The target is a tail protein from a Planctomycetia bacterium.

Target sequence: MILTDNVNTFTDTHADERADPIWNSNIQVTIGGVVKQQADSQRLRITYKGRLTQAQLKSLSDILANFSQTLYYTPGRALYDRTTAAQMRVTAEAPQIEQRAYNGGIVFYVTIVFEEVIG

Starting binder sequence: MSPKEMREMKEKQKKEVNKVFNEEMKGLTDLSFEVEELIEEAEESEDGDEEEIKEYQKILKKIEKNKQSSDEIYVILMKLLA

Predicted structure:
Amino acid sequence: MILTDNVNTFTDTHADERADPIWNSNIQVTIGGVVKQQADSQRLRITYKGRLTQAQLKSLSDILANFSQTLYYTPGRALYDRTTAAQMRVTAEAPQIEQRAYNGGIVFYVTIVFEEVIG
Amino acid sequence: MSPKEMREMKEKQKKEVNKVFNEEMKGLTDLSFEVEELIEEAEESEDGDEEEIKEYQKILKKIEKNKQSSDEIYVILMKLLA
């Protein structure tokens, strides 16, 4: 995966990436009370999980802390029915971070949920 | 069967394939994380065997190849269900 705010870029090629669809229904009620249901829109909810060094975590956290920037996510694989790994605009939930010690070092397991923004 | 019912059936099929595939990919990724930990432990050990590390690196490449093959299967299945 690649995450960028167009200033800084984070890349993780060994990530777990999975997606589930989010369905938005657009229902309109006319003045005459007639219910019109327009086509459902689909966007993705992406769950990213990575195994990061401290330096990688800092790089990722610096991008996520910049709330004034738009975030762009490029998957490393096809997600759901999106057969092309195309860049998408996203919002990010707060990362979940688990620190684990190994022989003489520390690694960070980071889980982030991203939601696609359409529009 | 109505067009709405057909669309709902296809979406249900895609969700089931997606669920099974997500669990498979998670399993392969979790396995690669465990092997990476074994490599790092071996590299930091004074008794670390360079041949053992090379074998772990071969395993990582096999896992990545399996993930790629699974992704190719997934793409084909999702295209057929579109």

All structures and binding outcomes here are computed predictions, and none has been measured.

How does the binder fare with lysine in place of Glu40, aspartate in place of Glu64 and histidine in place of Tyr74? Glu40 forms a salt bridge with target Arg51 and rests on target Tyr102, Glu64 grazes target His14, and Tyr74 lies against target Tyr80, hydrogen-bonding to its backbone.

Prediction: The candidate scores far below the start and has no reliable binding pose. Repulsion between Lys40 and target Arg51 may contribute. The start remains the working design.

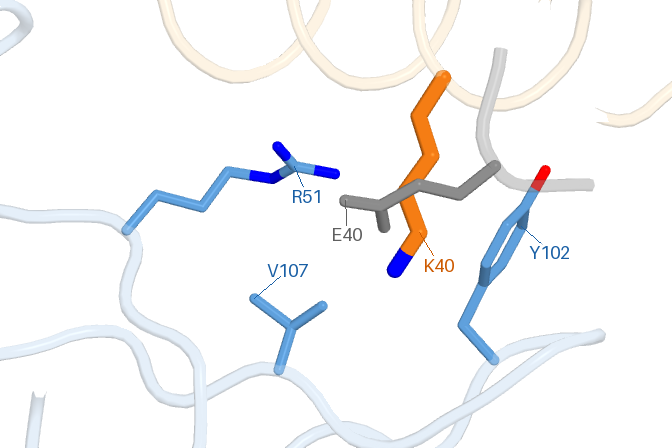
Lysine (orange) in place of Glu40 (gray), with target Arg51, Tyr102 and Val107 (blue). Only one of the repeated predictions is pictured each time, with dashes for its possible hydrogen bonds; a bond that most other predictions lack is treated as absent in the text.

What follows from aspartate in place of Lys14, arginine in place of Lys15 and leucine in place of Met25? Lys14 touches target Tyr80 and pairs with target Asp81, Lys15 meets target Pro21, and Met25 brushes target Asp16 and Arg77.

Prediction: A large predicted loss leaves the binder's placement uncertain. Asp14 would face target Asp81, plausibly turning attraction into repulsion.

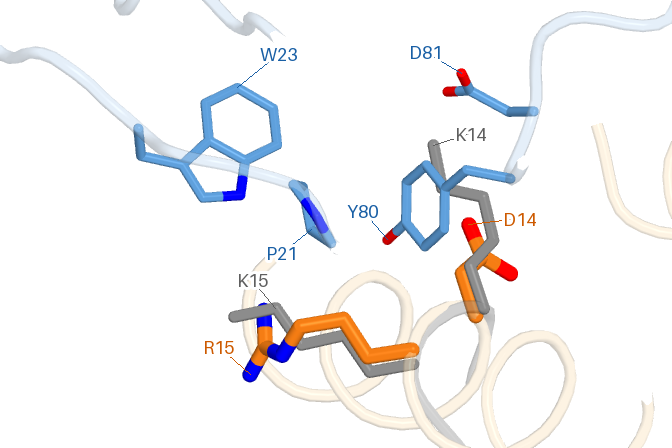
Aspartate in place of Lys14 and arginine in place of Lys15, overlaid near target Pro21, Tyr80 and Asp81.

What about arginine in place of Asp71 and isoleucine in place of Val75? Asp71 makes a salt bridge with target Arg77, while Val75 only just reaches target Ala78.

Prediction: The pair is predicted to be very damaging, and no dependable complex emerges. Two facing arginines could repel, though neither substitution is tested alone.

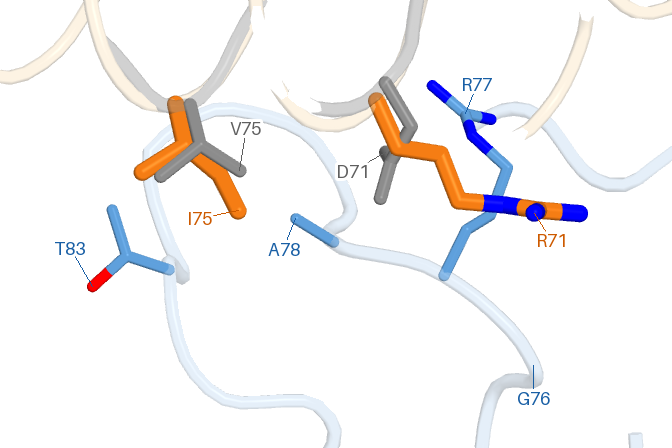
Arginine in place of Asp71 and isoleucine in place of Val75, overlaid near target Arg77 and Ala78.

How does a candidate do with proline in place of Lys26, valine in place of Glu44 and glutamine in place of Val75? Lys26 skims target Asp16 and Arg18, Glu44 lies against target Asn103 and Gly104, and Val75 grazes target Ala78.

Prediction: It scores far below the working design, without a convincing pose. Proline lacks the backbone hydrogen that a helix needs and may distort the binder's first helix.

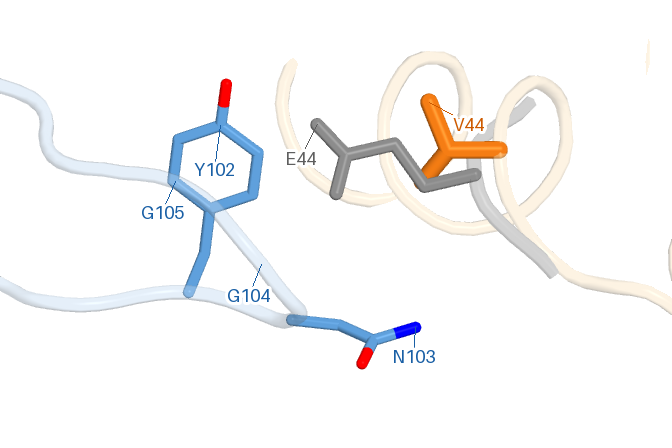
Valine in place of Glu44, overlaid near target Asn103 and Gly104.

What happens with tyrosine in place of Glu34, arginine in place of Glu40, aspartate in place of Glu41 and alanine in place of Val75? Glu40 pairs with target Arg51 and, like Glu41, touches target Tyr102. Glu34 brushes target Arg100, and Val75 target Ala78.

Prediction: The predicted loss is large and the pose unresolved. A positive residue again faces target Arg51, suggesting that position 40 suits an acid.

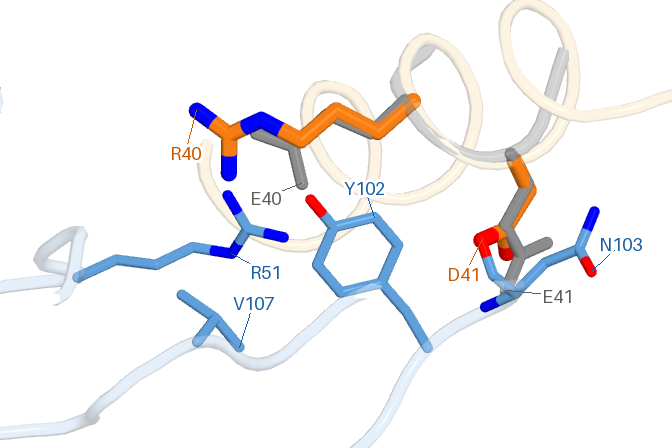
Arginine in place of Glu40 and aspartate in place of Glu41, overlaid near target Arg51 and Tyr102.

What is the effect of tryptophan in place of Phe21 and aspartate in place of Asn22? Phe21 leans on target Arg77, and Asn22 on target Arg18.

Prediction: Together they are predicted to be severely damaging. Tryptophan might crowd the site, but there is no trustworthy pose to explain the result.

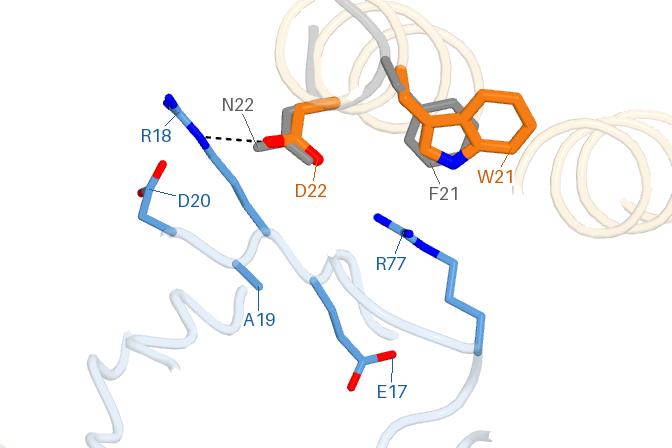
Tryptophan in place of Phe21 and aspartate in place of Asn22, with target Arg18, Ala19 and Arg77.

How do asparagine in place of Asp71 and isoleucine in place of Tyr74 compare? The old residues supply the salt bridge to target Arg77 and a hydrogen bond to the backbone of target Tyr80, respectively.

Prediction: A large predicted gain makes this the working design. Asn71 stays against target Arg77 and hydrogen-bonds to the backbone of target Ala78, Ile74 makes only glancing contacts, and binder Met25 settles onto target Arg77. The new bond, the smaller side chain at 74, or both may help the binder seat against this loop.

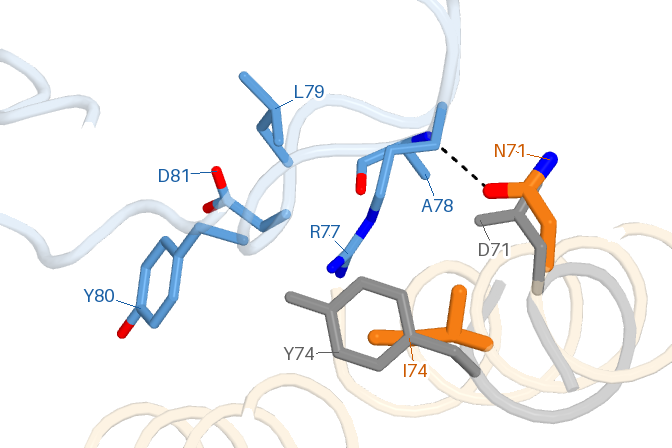
Asparagine in place of Asp71 and isoleucine in place of Tyr74, with target Arg77, Ala78 and Tyr80.

What comes of serine in place of Glu41 and tryptophan in place of Glu64? In the working design, these glutamates lightly touch target Tyr102 and His14, respectively.

Prediction: The pair is predicted to be tolerated, scoring about level, and is not kept. Trp64 rests on target His14, but the Asn71 hydrogen bond and the packing of binder Met25 and Val75 disappear, perhaps cancelling any benefit.

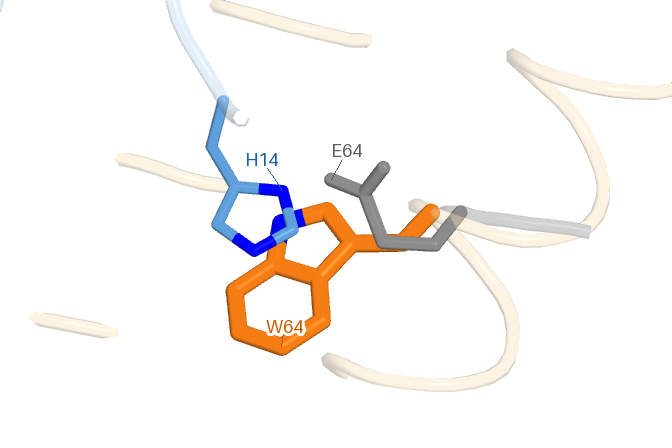
Tryptophan in place of Glu64, with target His14.

Where does a candidate land with leucine in place of Phe33, arginine in place of Glu40 and isoleucine in place of Glu64? Phe33 covers target Lys49, Gly50, Arg51 and Tyr109. Glu40 engages target Arg51 and Tyr102, and Glu64 skims target His14.

Prediction: It scores far below the working design and cannot be placed reliably. Losing the aromatic ring and reversing the charge beside target Arg51 are both plausible causes.

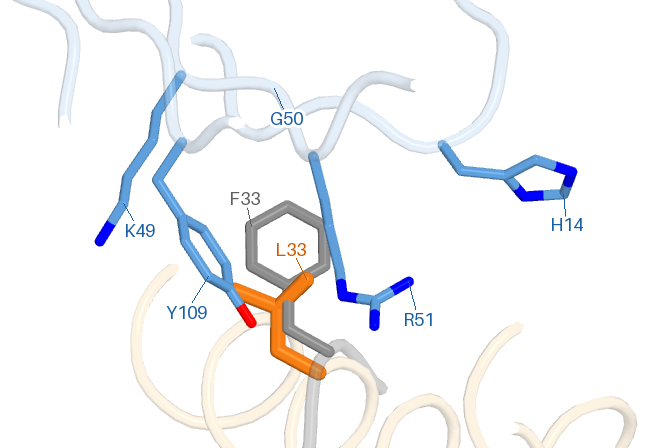
Leucine in place of Phe33, overlaid near target Lys49, Gly50, Arg51 and Tyr109.

What about methionine in place of Arg7 and glutamate in place of Lys15? Arg7 has no consistent partner, while Lys15 lies against target Pro21 and Tyr80.

Prediction: The candidate scores about the same, so the working design stands. Met7 makes no lasting contact, and Glu15 keeps both partners, suggesting that packing matters more than charge at 15.

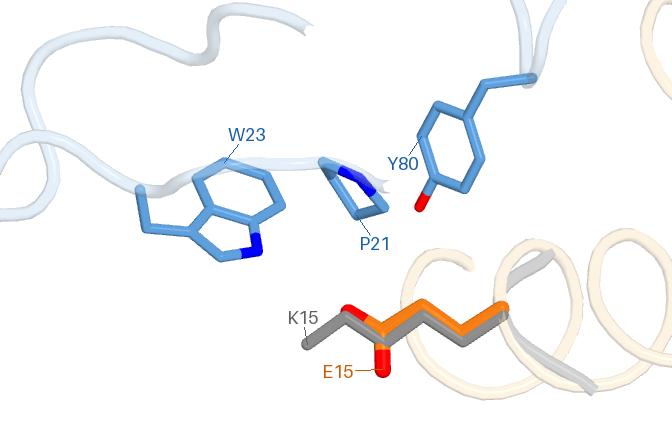
Glutamate in place of Lys15, with target Pro21, Trp23 and Tyr80.

What results from arginine in place of Asn18, histidine in place of Asn22 and tyrosine in place of Lys26? Both asparagines hydrogen-bond to the backbone of target Ala19, and the three residues touch target Tyr80, Arg18 and Asp16, respectively.

Prediction: This set is predicted to be highly damaging, with no credible docking. The larger side chains probably cannot reproduce the asparagines' close backbone bonds.

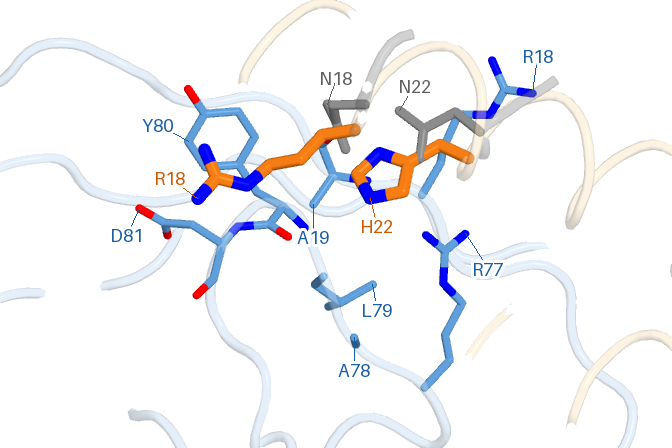
Arginine in place of Asn18 and histidine in place of Asn22, overlaid near target Arg18, Ala19 and Tyr80.

What happens with tryptophan in place of Glu36, leucine in place of Ile74 and serine in place of Lys79? Glu36 brushes target Arg51, Ile74 skims target Arg77 and Ala78, and Lys79 rests on target Thr83.

Prediction: The candidate scores below the working design and is set aside. All three new residues make only faint contacts. Serine seems too short to lie against target Thr83 as lysine does, which may explain part of the loss.

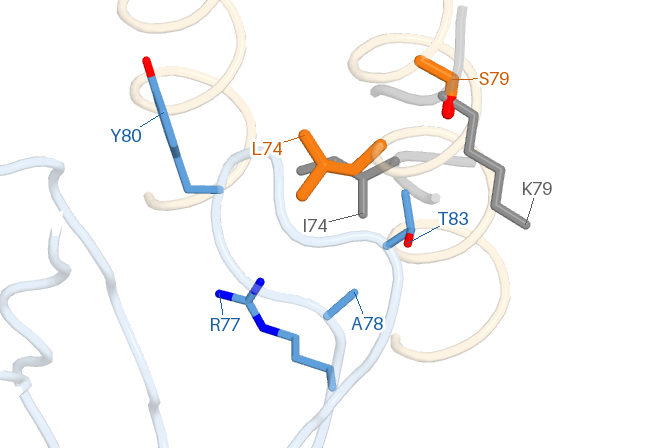
Leucine in place of Ile74 and serine in place of Lys79, with target Arg77, Tyr80 and Thr83.

How does the binder respond to phenylalanine in place of Lys14, glutamine in place of Lys15 and methionine in place of Lys67? Lys14 pairs with target Asp81, Lys15 meets target Pro21, and both touch target Tyr80. Lys67 grazes target His14 and Ala15.

Prediction: There is a large predicted loss and no settled pose. Since position 15 has already accepted glutamate, the missing Lys14 salt bridge is a likelier cause, though Met67 may contribute.

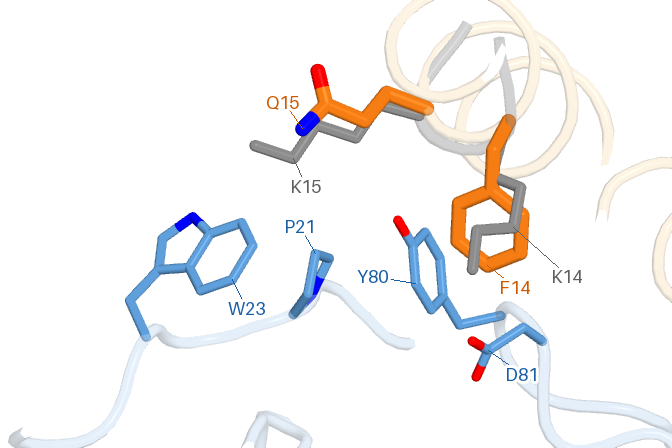
Phenylalanine in place of Lys14 and glutamine in place of Lys15, overlaid near target Pro21, Tyr80 and Asp81.

What follows from phenylalanine in place of Glu11 and leucine in place of Val75? Glu11 hydrogen-bonds to target Gln42 and Tyr80 while sitting near the like-charged target Asp81. Val75 lies against target Thr83.

Prediction: The pair is predicted to be damaging. Phe11 nestles against target Pro21, Trp23 and Gln42, and Leu75 meets target Ala78, but binder Lys15 and Lys79 lose their packing. The added bulk may displace these neighbours, and phenylalanine cannot replace the glutamate's hydrogen bonds.

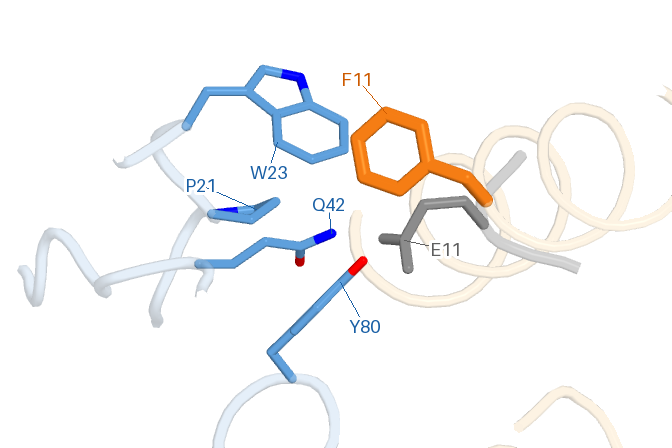
Phenylalanine in place of Glu11, with target Pro21, Trp23, Gln42 and Tyr80.

How does a candidate do with leucine in place of Lys15, aspartate in place of Glu23 and glutamate in place of Lys26? Lys15 touches target Pro21 and Tyr80, Glu23 pairs with target Arg18, and Lys26 leans on target Asp16.

Prediction: It scores above the working design and replaces it. Leu15 and Asp23 keep the old contacts. Glu26 adds salt bridges to target Arg18 and Lys49, and its backbone hydrogen-bonds to target Asp16. These may outweigh the closeness of the two acids, while leucine plausibly suits the proline and tyrosine rings. Binder Glu11 loses its bond to target Gln42.

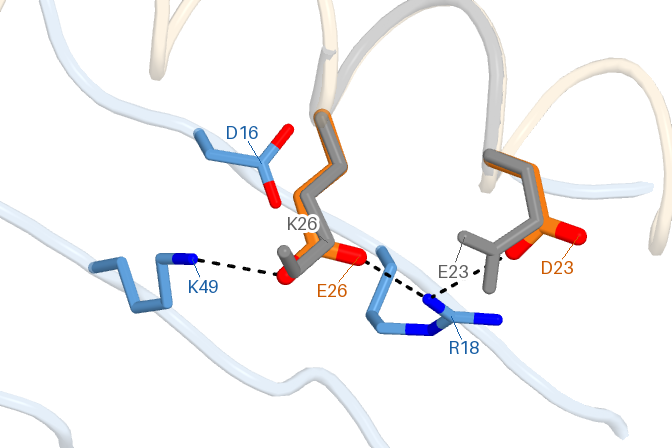
Glutamate in place of Lys26 and aspartate in place of Glu23, with target Asp16, Arg18 and Lys49.

What is the effect of glutamate in place of Lys19, glutamate in place of Phe21, glutamine in place of Met25 and tryptophan in place of Phe33? Lys19 has no regular partner, Phe21 and Met25 rest on target Arg77, and Phe33 covers target Gly50, Arg51 and Tyr109.

Prediction: The set is predicted to be advantageous, and all four substitutions enter the working design. Trp33 extends its cover to target Lys49 and hydrogen-bonds to the backbone of target His14, which a phenylalanine ring cannot do. Glu19 pairs with target Arg18 despite nearby target Asp20, Gln25 stays on target Arg77, and Glu21 only grazes it. Binder Thr29 and Glu36 gain hydrogen bonds to target Ala15 and His14, respectively. Together, these contacts may more than repay the lost salt bridges to target Lys49 and the lost bond from binder Glu11 to target Tyr80.

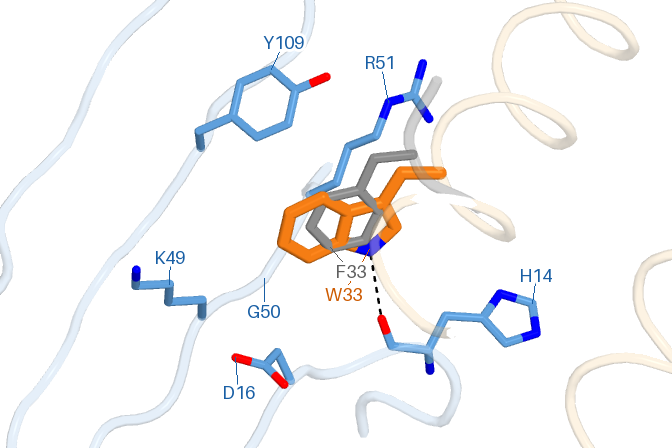
Tryptophan in place of Phe33, with target His14, Lys49, Gly50, Arg51 and Tyr109.

What comes of phenylalanine in place of Asn18, isoleucine in place of Glu37 and phenylalanine in place of Leu60? Asn18 bonds to the backbone of target Ala19 and touches target Tyr80, Glu37 lies against target Tyr102, and Leu60 brushes target His14.

Prediction: The predicted loss is large. Phe18 presses against target Ala19, Leu79 and Tyr80, Ile37 against target Tyr102, and Phe60 against target His14. Binder Glu11 and Glu26 regain polar contacts, but the hydrogen bonds from positions 18, 29 and 36 vanish, and extra nonpolar contact apparently cannot make up for them.

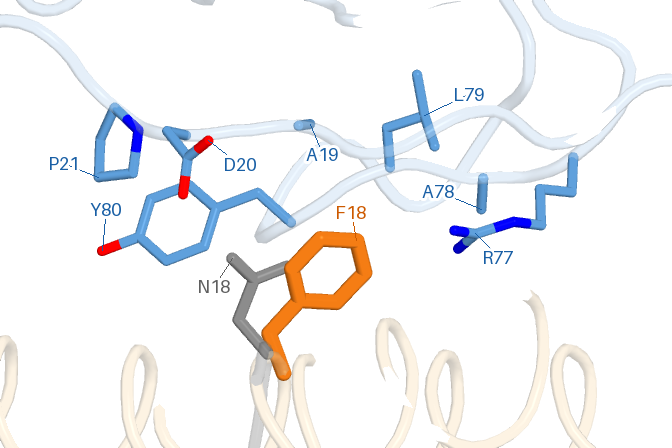
Phenylalanine in place of Asn18, with target Ala19, Leu79 and Tyr80.

The best design overall, which scores far above the start, carries Leu15, Glu19, Glu21, Asp23, Gln25, Glu26, Trp33, Asn71 and Ile74.

Final binder sequence: MSPKEMREMKEKQKLEVNEVENDEQEGLTDLSWEVEELIEEAEESEDGDEEEIKEYQKILKKIEKNKQSSNEIIVILMKLLA

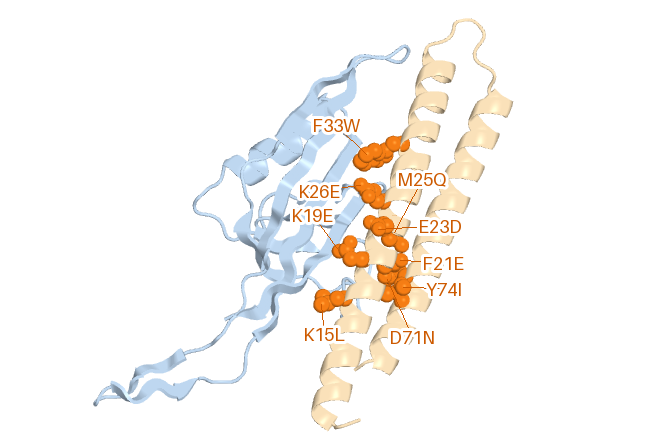
The final complex, with the target pale blue, the binder pale orange and side chains that differ from the start as orange spheres.

The predictions favor a binder whose first helix carries most of the interface, though every preference is inferred from grouped substitutions. Charges should complement the target: lysine at 14 for target Asp81, glutamate at 40 for target Arg51, and acids at 19, 23 and 26 around target Arg18. Asparagines at 18 and 22 reach the backbone of target Ala19, and another at 71, on the second helix, reaches that of target Ala78, with isoleucine nearby at 74. Position 33 suits a large aromatic, especially tryptophan, and position 15 a side chain such as leucine that can lie on target Pro21 and Tyr80. The predictions argue against positive charge at 40 or 71, removing the lysine at 14, proline within the first helix, and trading the hydrogen bonds at 11, 18 or 22 for bulk.